Interviewer: The surface this antibody Fv covers takes in helices, strands and loops of a 4Fe-4S Wbl-type domain-containing protein.

The target sequence is: MNQQQILDLYQWAPGICFRHPSKREVPTTHVETIRPAAGGIQDVRACKDCVVAMEEQRQEAAQRHGEPYSPGHLGSAEGGDTRR

The starting Fv is: VH: QVQLVQSGAEVKKPGASVKVSCKAFGYTFTISFIHWVRQAPGQGLEWVGWIFPSTGSTNYAQKFQGRVTMTRDTSISTAYMELSRLRSDDTAVYYCAREADVYFALDIWGQGTMVTVSS VL: DIQMTQSPSSVSASVGDRVTIACRASESIGNDLNWYQQRPGKAPQLLIYAASRLQSGVPSRFSGSGSGTDFTLTINSLQPEDFATYYCQQSEDATLTFGGGTKLEIK

Predicted starting complex, target first:
């Protein structure tokens, strides 16, 4: 699956990428919902470059473990955590 | 091939409005910014604003705030710019341009639409 | 807003010459600087992005350099098709701004 096909799996909106917080508004997609102890809901968003990079990291990890990988799930509970 | 095709030239009187269209071909219209840039005769390039087609979200240059409206119809991959309360110094070629995914350059430009505002 | 100052406003040169065009940002923009070429009666075309990277199909006689606030477009061995107006544009901020343009004319 090429990069454009991966990007087409997501819903995009203008926003600030969580990896580039000082960067201008760019196309972003939802990758996590945070519920801080102080209350409220925060939407964690990633730009196209970050989504491709996270998908590549997850694909490589799945390959190392001999597991199939299905892109397009970064915004799920599992897909939203990029600390692995 | 990837291209943007704009509507034809317009002649308007002061106080009227104009709506220019920009149809996209050959790429995913909904996930790239469309910018509008104008150029008065013999002058430089002036940014008017952008629209993000997926959401319809817009951002306008301060100079045009309150006079410009950008919209889109995703079913026909077309962006629109409407400029109201026209005056003679709005006479310009109006371009639409796609923002590239990398480094945010304007990599594909429409052919331009001449808008002439005269009495 | 980030202001872009471009110099010179025009330059007269001959085929085979080397031409240098300058662009200055009012604040640091890293390498978020693009260059466009506009031939008479035509839409602008992307020439250089990220200060120094050539867009696909652009001849190697074009080069860009600089970072922060000071940027340069250089054309080596000028060709007849290079007589056009050149614009810089910052992409650090989503409210894009262009330089005033440099018109390159045949001597």

What does that surface offer?

Designer: A largely nonpolar patch of W12, A13, P14, V26 and P27, flanked by basic K23, R24 and K48 and acidic D8 and D49. Binder residues carry VH or VL, unprefixed residues are the target's, and numbering is sequential along each chain. All structures and binding effects here are computed, and none has been tested experimentally.

Interviewer: The starting Fv is our reference, and each mutant is built on the best design so far. Take VH T55→I + VL A94→W. The threonine rests against A13, and the alanine grazes R24. Is the mutant a tighter or a looser binder?

Designer: Much looser, by prediction, with no reliable binding pose. Tryptophan may be too bulky beside R24, though either mutation could be responsible.

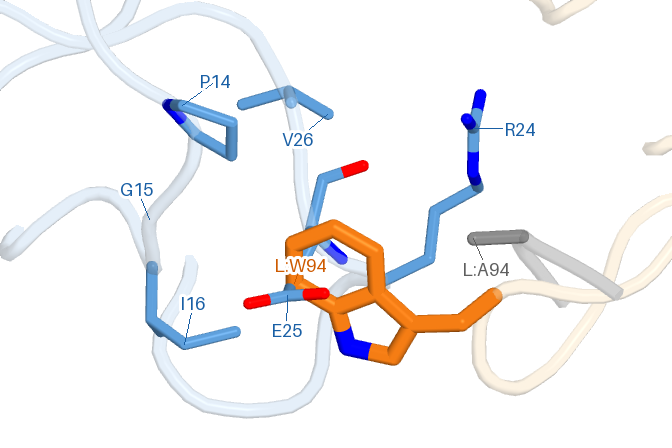
VL A94→W is overlaid on the reference pose near P14, R24 and V26, with the old side chain gray, the new one orange and target residues blue. These views use one predicted model apiece and draw its polar contacts as dashes; the text goes by what most predictions agree on, which may be fewer bonds.

Interviewer: VH F33 lies against P14, V26 and P27, while VL D93 just brushes R24. Can VH F33→Q + VL D93→N be regarded as beneficial?

Designer: No, it is predicted to be detrimental. The new contacts are uncertain, but a polar amide is probably a poor partner for proline and valine.

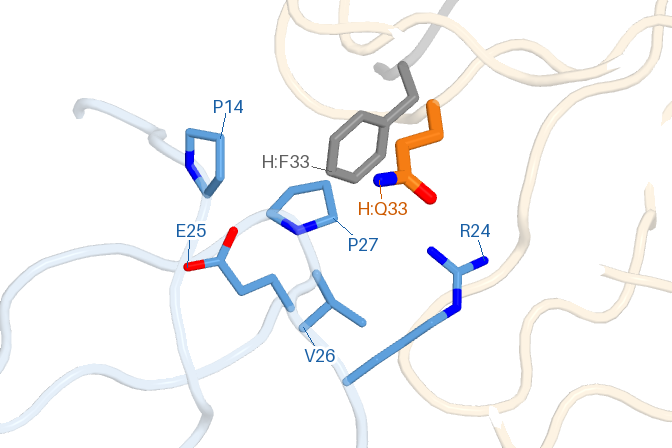
VH F33→Q is shown with P14, V26 and P27.

Interviewer: VH F52 nestles among W12, A13, P14 and P27, and VH D101 forms a salt bridge with K48. What would you expect from VH F52→Y + VH D101→E?

Designer: Expect much weaker binding, with no dependable pose. Both mutations look conservative, yet an added hydroxyl or a longer acid may not fit a closely packed site.

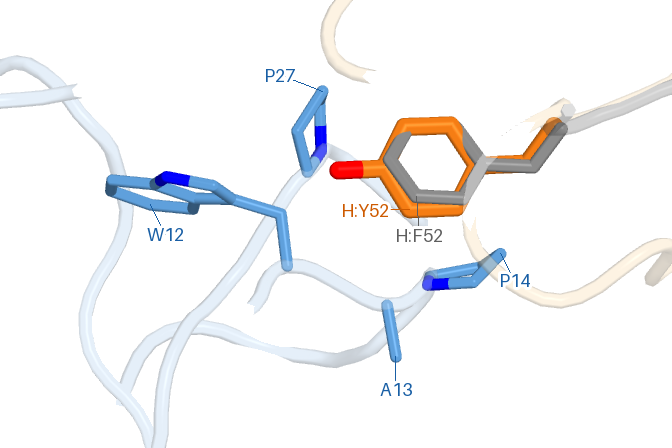
VH F52→Y is overlaid on the reference pose beside W12, A13, P14 and P27.

Interviewer: VH S32→D + VH F33→E replaces a serine that skims K48 and the ring covering P14, V26 and P27. Choose one label: beneficial, detrimental or neutral.

Designer: Strongly detrimental in the prediction, which cannot place the Fv with confidence. The cost of burying a charge against nonpolar residues probably outweighs any attraction to K48.

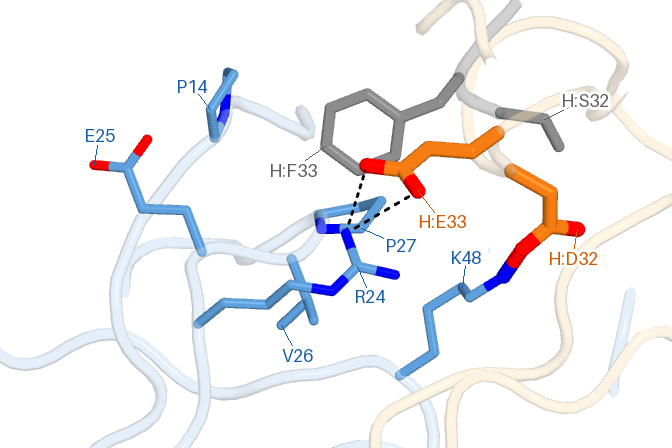
VH S32→D + VH F33→E appears with P14, V26, P27 and K48.

Interviewer: VH F33→M + VH Y103→G changes that same ring, plus a tyrosine with no consistent target contact. Tighter or looser than the reference?

Designer: Much tighter, as modelled, so this becomes the reference and both mutations carry forward. VH M33 keeps P14, V26 and P27, and VH G103 lightly touches D49. VH T28 now packs against D8, VH I31 reaches L7, and VH S32 hydrogen-bonds to K48. Meanwhile, VH S54 loses its bond to the W12 backbone, and VH F104 its packing against R24.

Flexible, nonpolar methionine may mould to the patch, and removing the tyrosine may let the loops settle. Neither mutation can be credited alone.

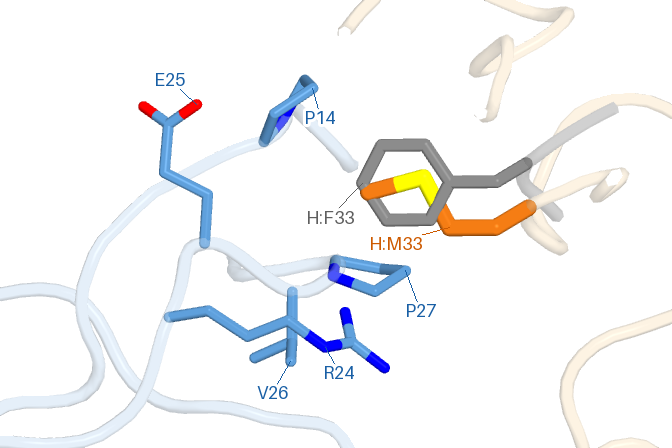
VH F33→M is shown with P14, V26 and P27.

Interviewer: VH I31 touches L7 and W12, and both its backbone and VH S32 hydrogen-bond to K48. Is VH I31→L + VH S32→Y beneficial?

Designer: No, the computed effect is detrimental. Leucine keeps W12 and the backbone bond but loses L7, while tyrosine bonds to Q4 in place of K48. VH T28 also lets go of D8, and VH D101 of L7. The altered shapes seem to disturb the fit along that helix.

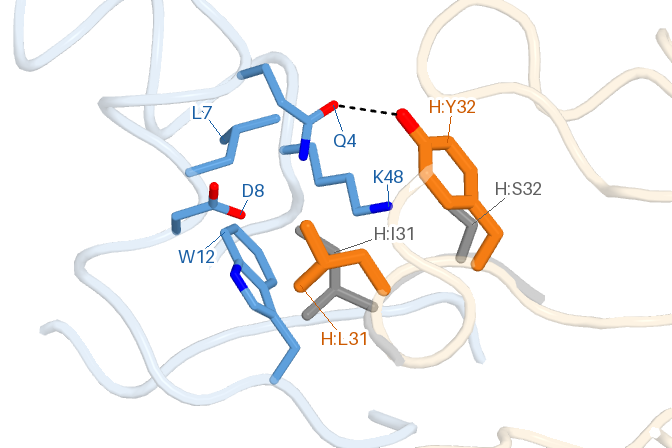
VH I31→L + VH S32→Y appears among Q4, L7, D8, W12 and K48.

Interviewer: VH W50 leans on P14, and VH F104 on K23, V26 and C47. What would you expect from VH W50→K + VH F104→Y?

Designer: Expect far weaker binding. No convincing pose emerges. Lysine trades a broad ring for a charge beside P14, and the tyrosine hydroxyl may lack room, so both are plausible causes.

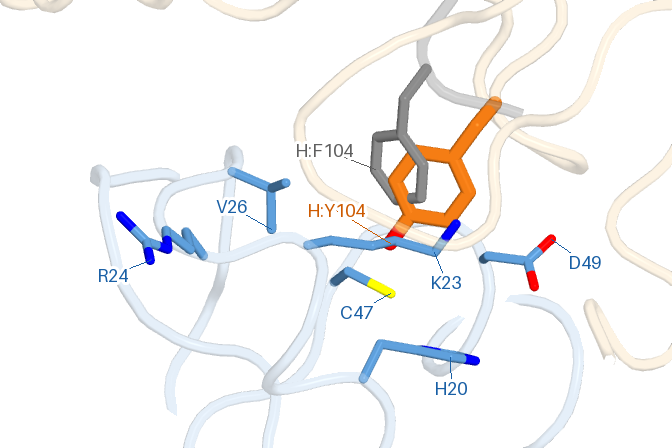
VH F104→Y is shown near K23, V26 and C47.

Interviewer: VH I31→E + VH F52→P replaces the isoleucine on L7 and W12, and the ring on W12, A13, P14 and P27. Which label applies?

Designer: Detrimental, by a wide predicted margin. Neither new residue holds a steady contact, and the pose shifts. VH M33 and VH W50 meet R24 and VL D32 bonds to H20, while VH T28 loses Q4 and D8. Removing the nonpolar groups around W12 probably unseats the Fv.

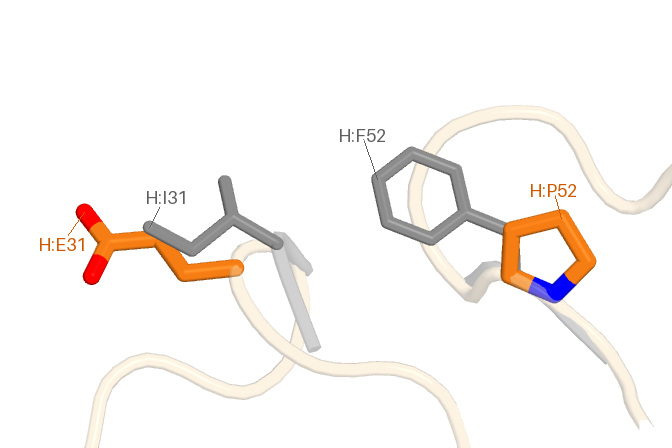
VH I31→E + VH F52→P is shown with the old binder laid onto the new pose, where no target residue is close enough to draw.

Interviewer: VH F52→I + VH F104→E changes the ring beside W12 and P14, and the one against K23, V26 and C47. Tighter or looser?

Designer: Predicted to be far looser, without a trustworthy pose. Isoleucine lacks the flat aromatic face, and glutamate may sit badly against V26 and C47 despite the nearby lysine.

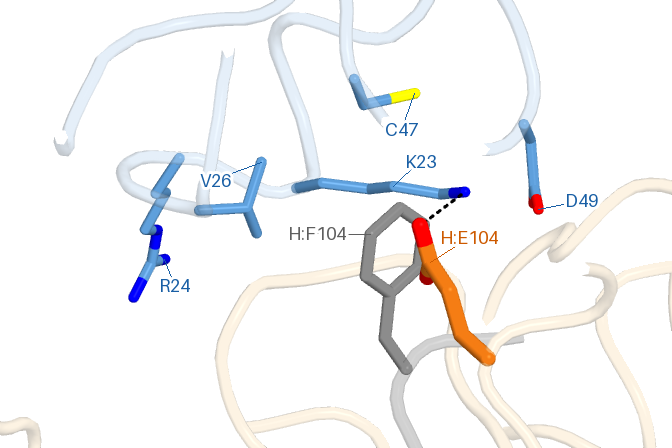
VH F104→E appears with K23, V26, C47 and D49.

Interviewer: VH F52→I + VL D93→G pairs the same replacement beside W12 and P14 with removal of an aspartate that hardly reaches R24. Can that be called beneficial?

Designer: No, it is computed to be highly detrimental, and the pose is again unresolved. The shared isoleucine is the natural suspect, although glycine could also loosen its loop.

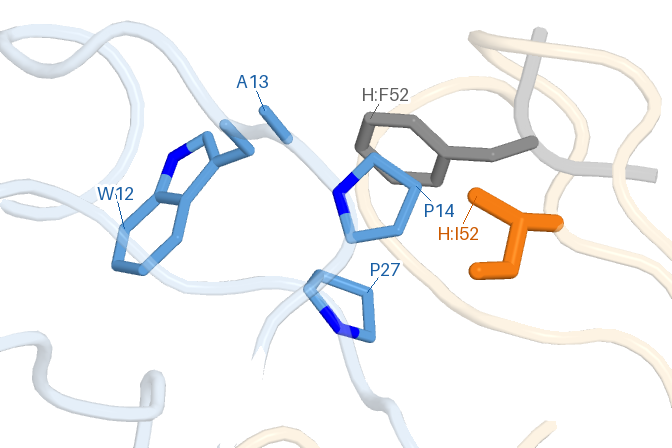
VH F52→I is shown among W12, A13, P14 and P27.

Interviewer: VH M33 covers P14, V26 and P27, and VH G103 grazes D49. What should we expect from VH M33→V + VH G103→N?

Designer: Expect much weaker binding, with contacts too uncertain to describe. Short, branched valine may not reach across the patch, and asparagine may crowd a spot that suits glycine.

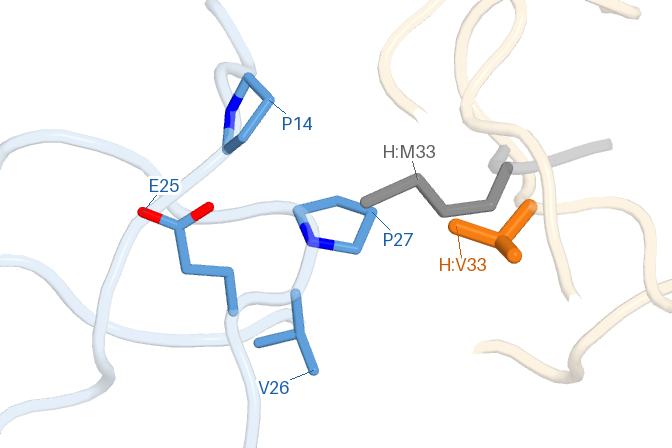
VH M33→V appears beside P14, V26 and P27.

Interviewer: The VH I31 side chain meets L7 and W12, and VH V102 sits against D49. Choose a label for VH I31→D + VH V102→L.

Designer: Severely detrimental, says the prediction, which settles on no clear pose. Like glutamate earlier, aspartate brings charge to a hydrophobic contact. That is a likely cost, though the larger leucine may contribute.

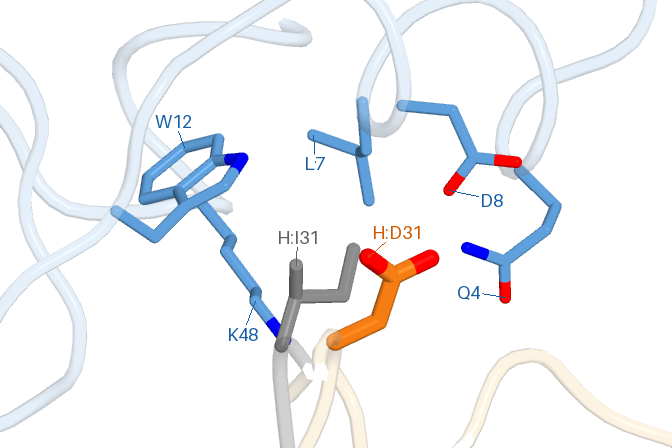
VH I31→D is overlaid on the reference pose near L7, W12 and K48.

Interviewer: VH F52→Y + VH D101→Y alters the ring on the W12 patch and the aspartate that touches L7 and pairs with K48. Is this mutant tighter or looser?

Designer: Far looser in the modelling, with no reliable placement. Tyrosine cannot replace the salt bridge to K48, but that loss cannot be separated from the effect at VH 52.

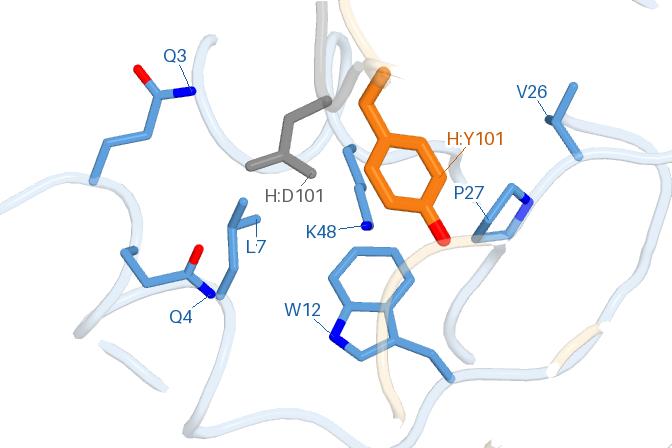
VH D101→Y is overlaid on the reference pose near L7, W12 and K48.

Interviewer: VH W50 contacts P14. VL E92 hydrogen-bonds to S22, lies against K23 and bonds backbone to backbone with R24. Does VH W50→L + VL E92→K benefit binding?

Designer: No, it is predicted to be detrimental. Leucine loses P14, as does VH S57. Lysine keeps the backbone bond to R24, but loses K23 and merely rests against S22, and VL S91 drops a hydrogen bond to R24. Reduced cover over P14 and a positive charge facing a basic loop probably explain it.

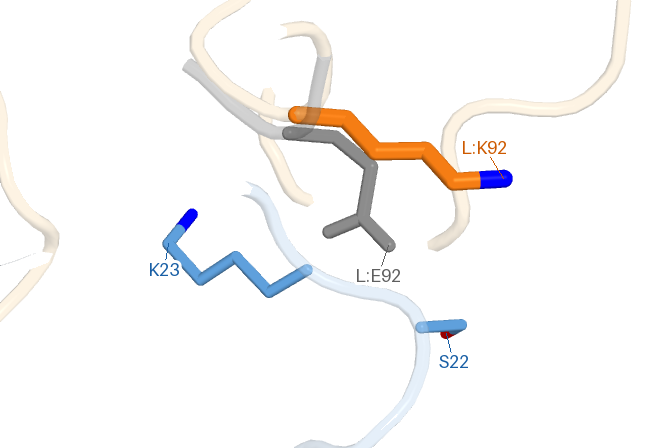
VL E92→K is shown with S22 and K23.

Interviewer: VH F52→Y + VL G30→D changes the ring on W12, A13, P14 and P27, along with a glycine that makes no stable contact. What do you expect?

Designer: Expect much weaker binding. Yet tyrosine keeps that packing and adds a hydrogen bond to the W12 backbone, while the aspartate has no steady partner. The contacts do not explain this result.

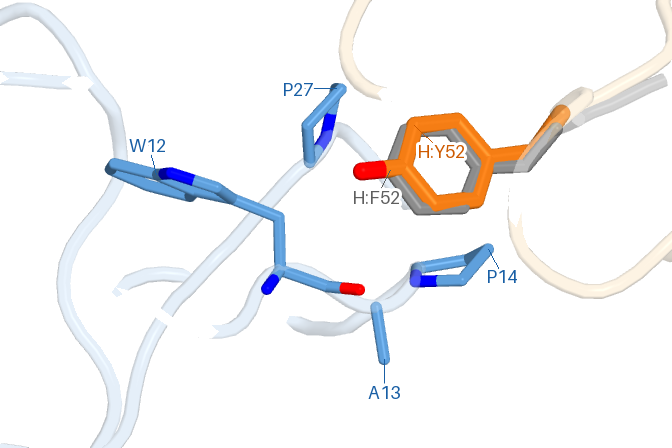
VH F52→Y appears with W12, A13, P14 and P27.

Interviewer: VH S54 only brushes W12, and VL D32 forms a salt bridge with K23. Is VH S54→E + VL D32→E beneficial, detrimental or neutral?

Designer: Beneficial, by prediction, so both mutations enter the reference. VH E54 still only brushes W12. VL E32 keeps the salt bridge and now also packs against K23, although VL S91 loses a hydrogen bond to R24. The longer acid may lie better along the lysine, but its contribution is not isolated.

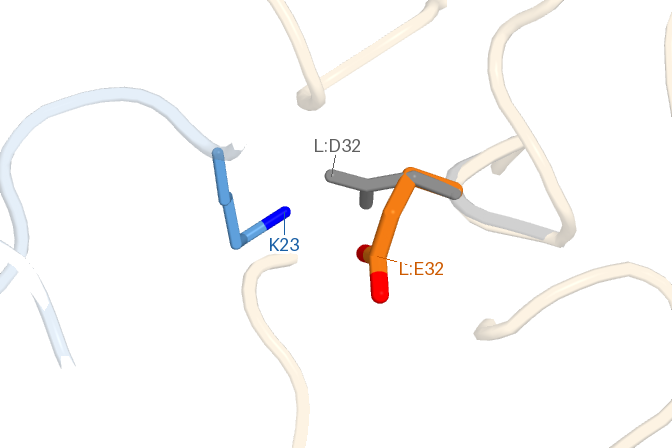
VL D32→E is shown beside K23.

Interviewer: VH F52 still sits on the W12 patch, and VL S91 has backbone hydrogen bonds with K23 and R24. Is VH F52→Y + VL S91→G tighter or looser than this new reference?

Designer: Much looser, as computed, and without a credible pose. Glycine may make the VL loop too mobile. However, every mutant with tyrosine at VH 52 fares far worse whatever accompanies it, which suggests the hydroxyl is poorly tolerated.

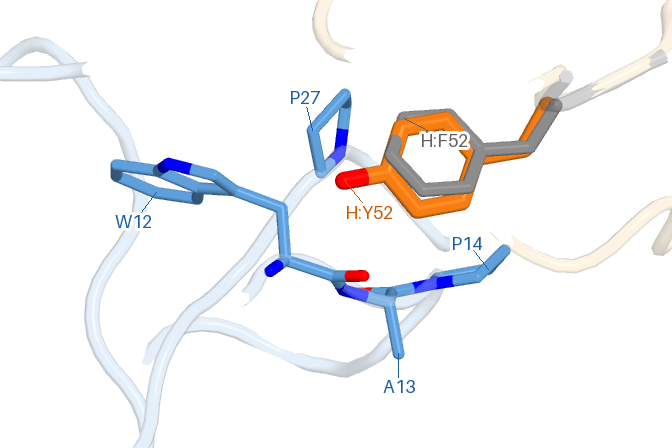
VH F52→Y is overlaid on the reference pose among W12, A13, P14 and P27.

Interviewer: Which design ranks highest overall?

Designer: The one carrying VH F33→M + VH S54→E + VH Y103→G + VL D32→E. It is predicted to bind far better than the starting Fv, with a confidently modelled interface.

Its sequence is: VH: QVQLVQSGAEVKKPGASVKVSCKAFGYTFTISMIHWVRQAPGQGLEWVGWIFPETGSTNYAQKFQGRVTMTRDTSISTAYMELSRLRSDDTAVYYCAREADVGFALDIWGQGTMVTVSS VL: DIQMTQSPSSVSASVGDRVTIACRASESIGNELNWYQQRPGKAPQLLIYAASRLQSGVPSRFSGSGSGTDFTLTINSLQPEDFATYYCQQSEDATLTFGGGTKLEIK

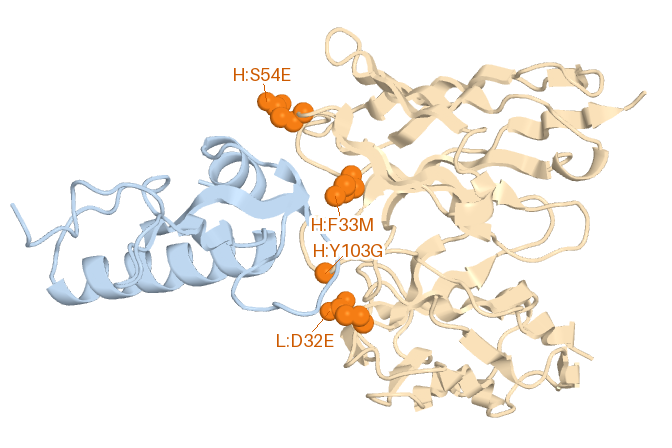
The whole final complex shows the target in pale blue, the binder in pale orange and the side chains that differ from the start as orange spheres.

Interviewer: So what does this target want from a binder?

Designer: The predictions favor a closely fitted nonpolar centre. That means phenylalanine at VH 52 against W12, A13, P14 and P27, methionine at VH 33 across P14, V26 and P27, and tryptophan at VH 50 on P14. Isoleucine at VH 31 covers L7 and W12, and phenylalanine at VH 104 meets K23, V26 and C47. Glycine at VH 103, whose backbone bonds to D49 in the final model, is favored together with the methionine.

Around that centre, they favor acids facing the target's bases: VH D101 at K48, VH E99 at R24, and VL E32 and VL E92 at K23. Small polar residues supply hydrogen bonds, VH T28 to Q4 and D8, and VH S32 to K48.

They disfavor charged or strongly polar side chains on the nonpolar patch, extra bulk at VH 32 or VL 94, lysine facing the basic loop, and every replacement tried for VH F52, even tyrosine. Because the mutations come in pairs, each preference at a single position remains an inference.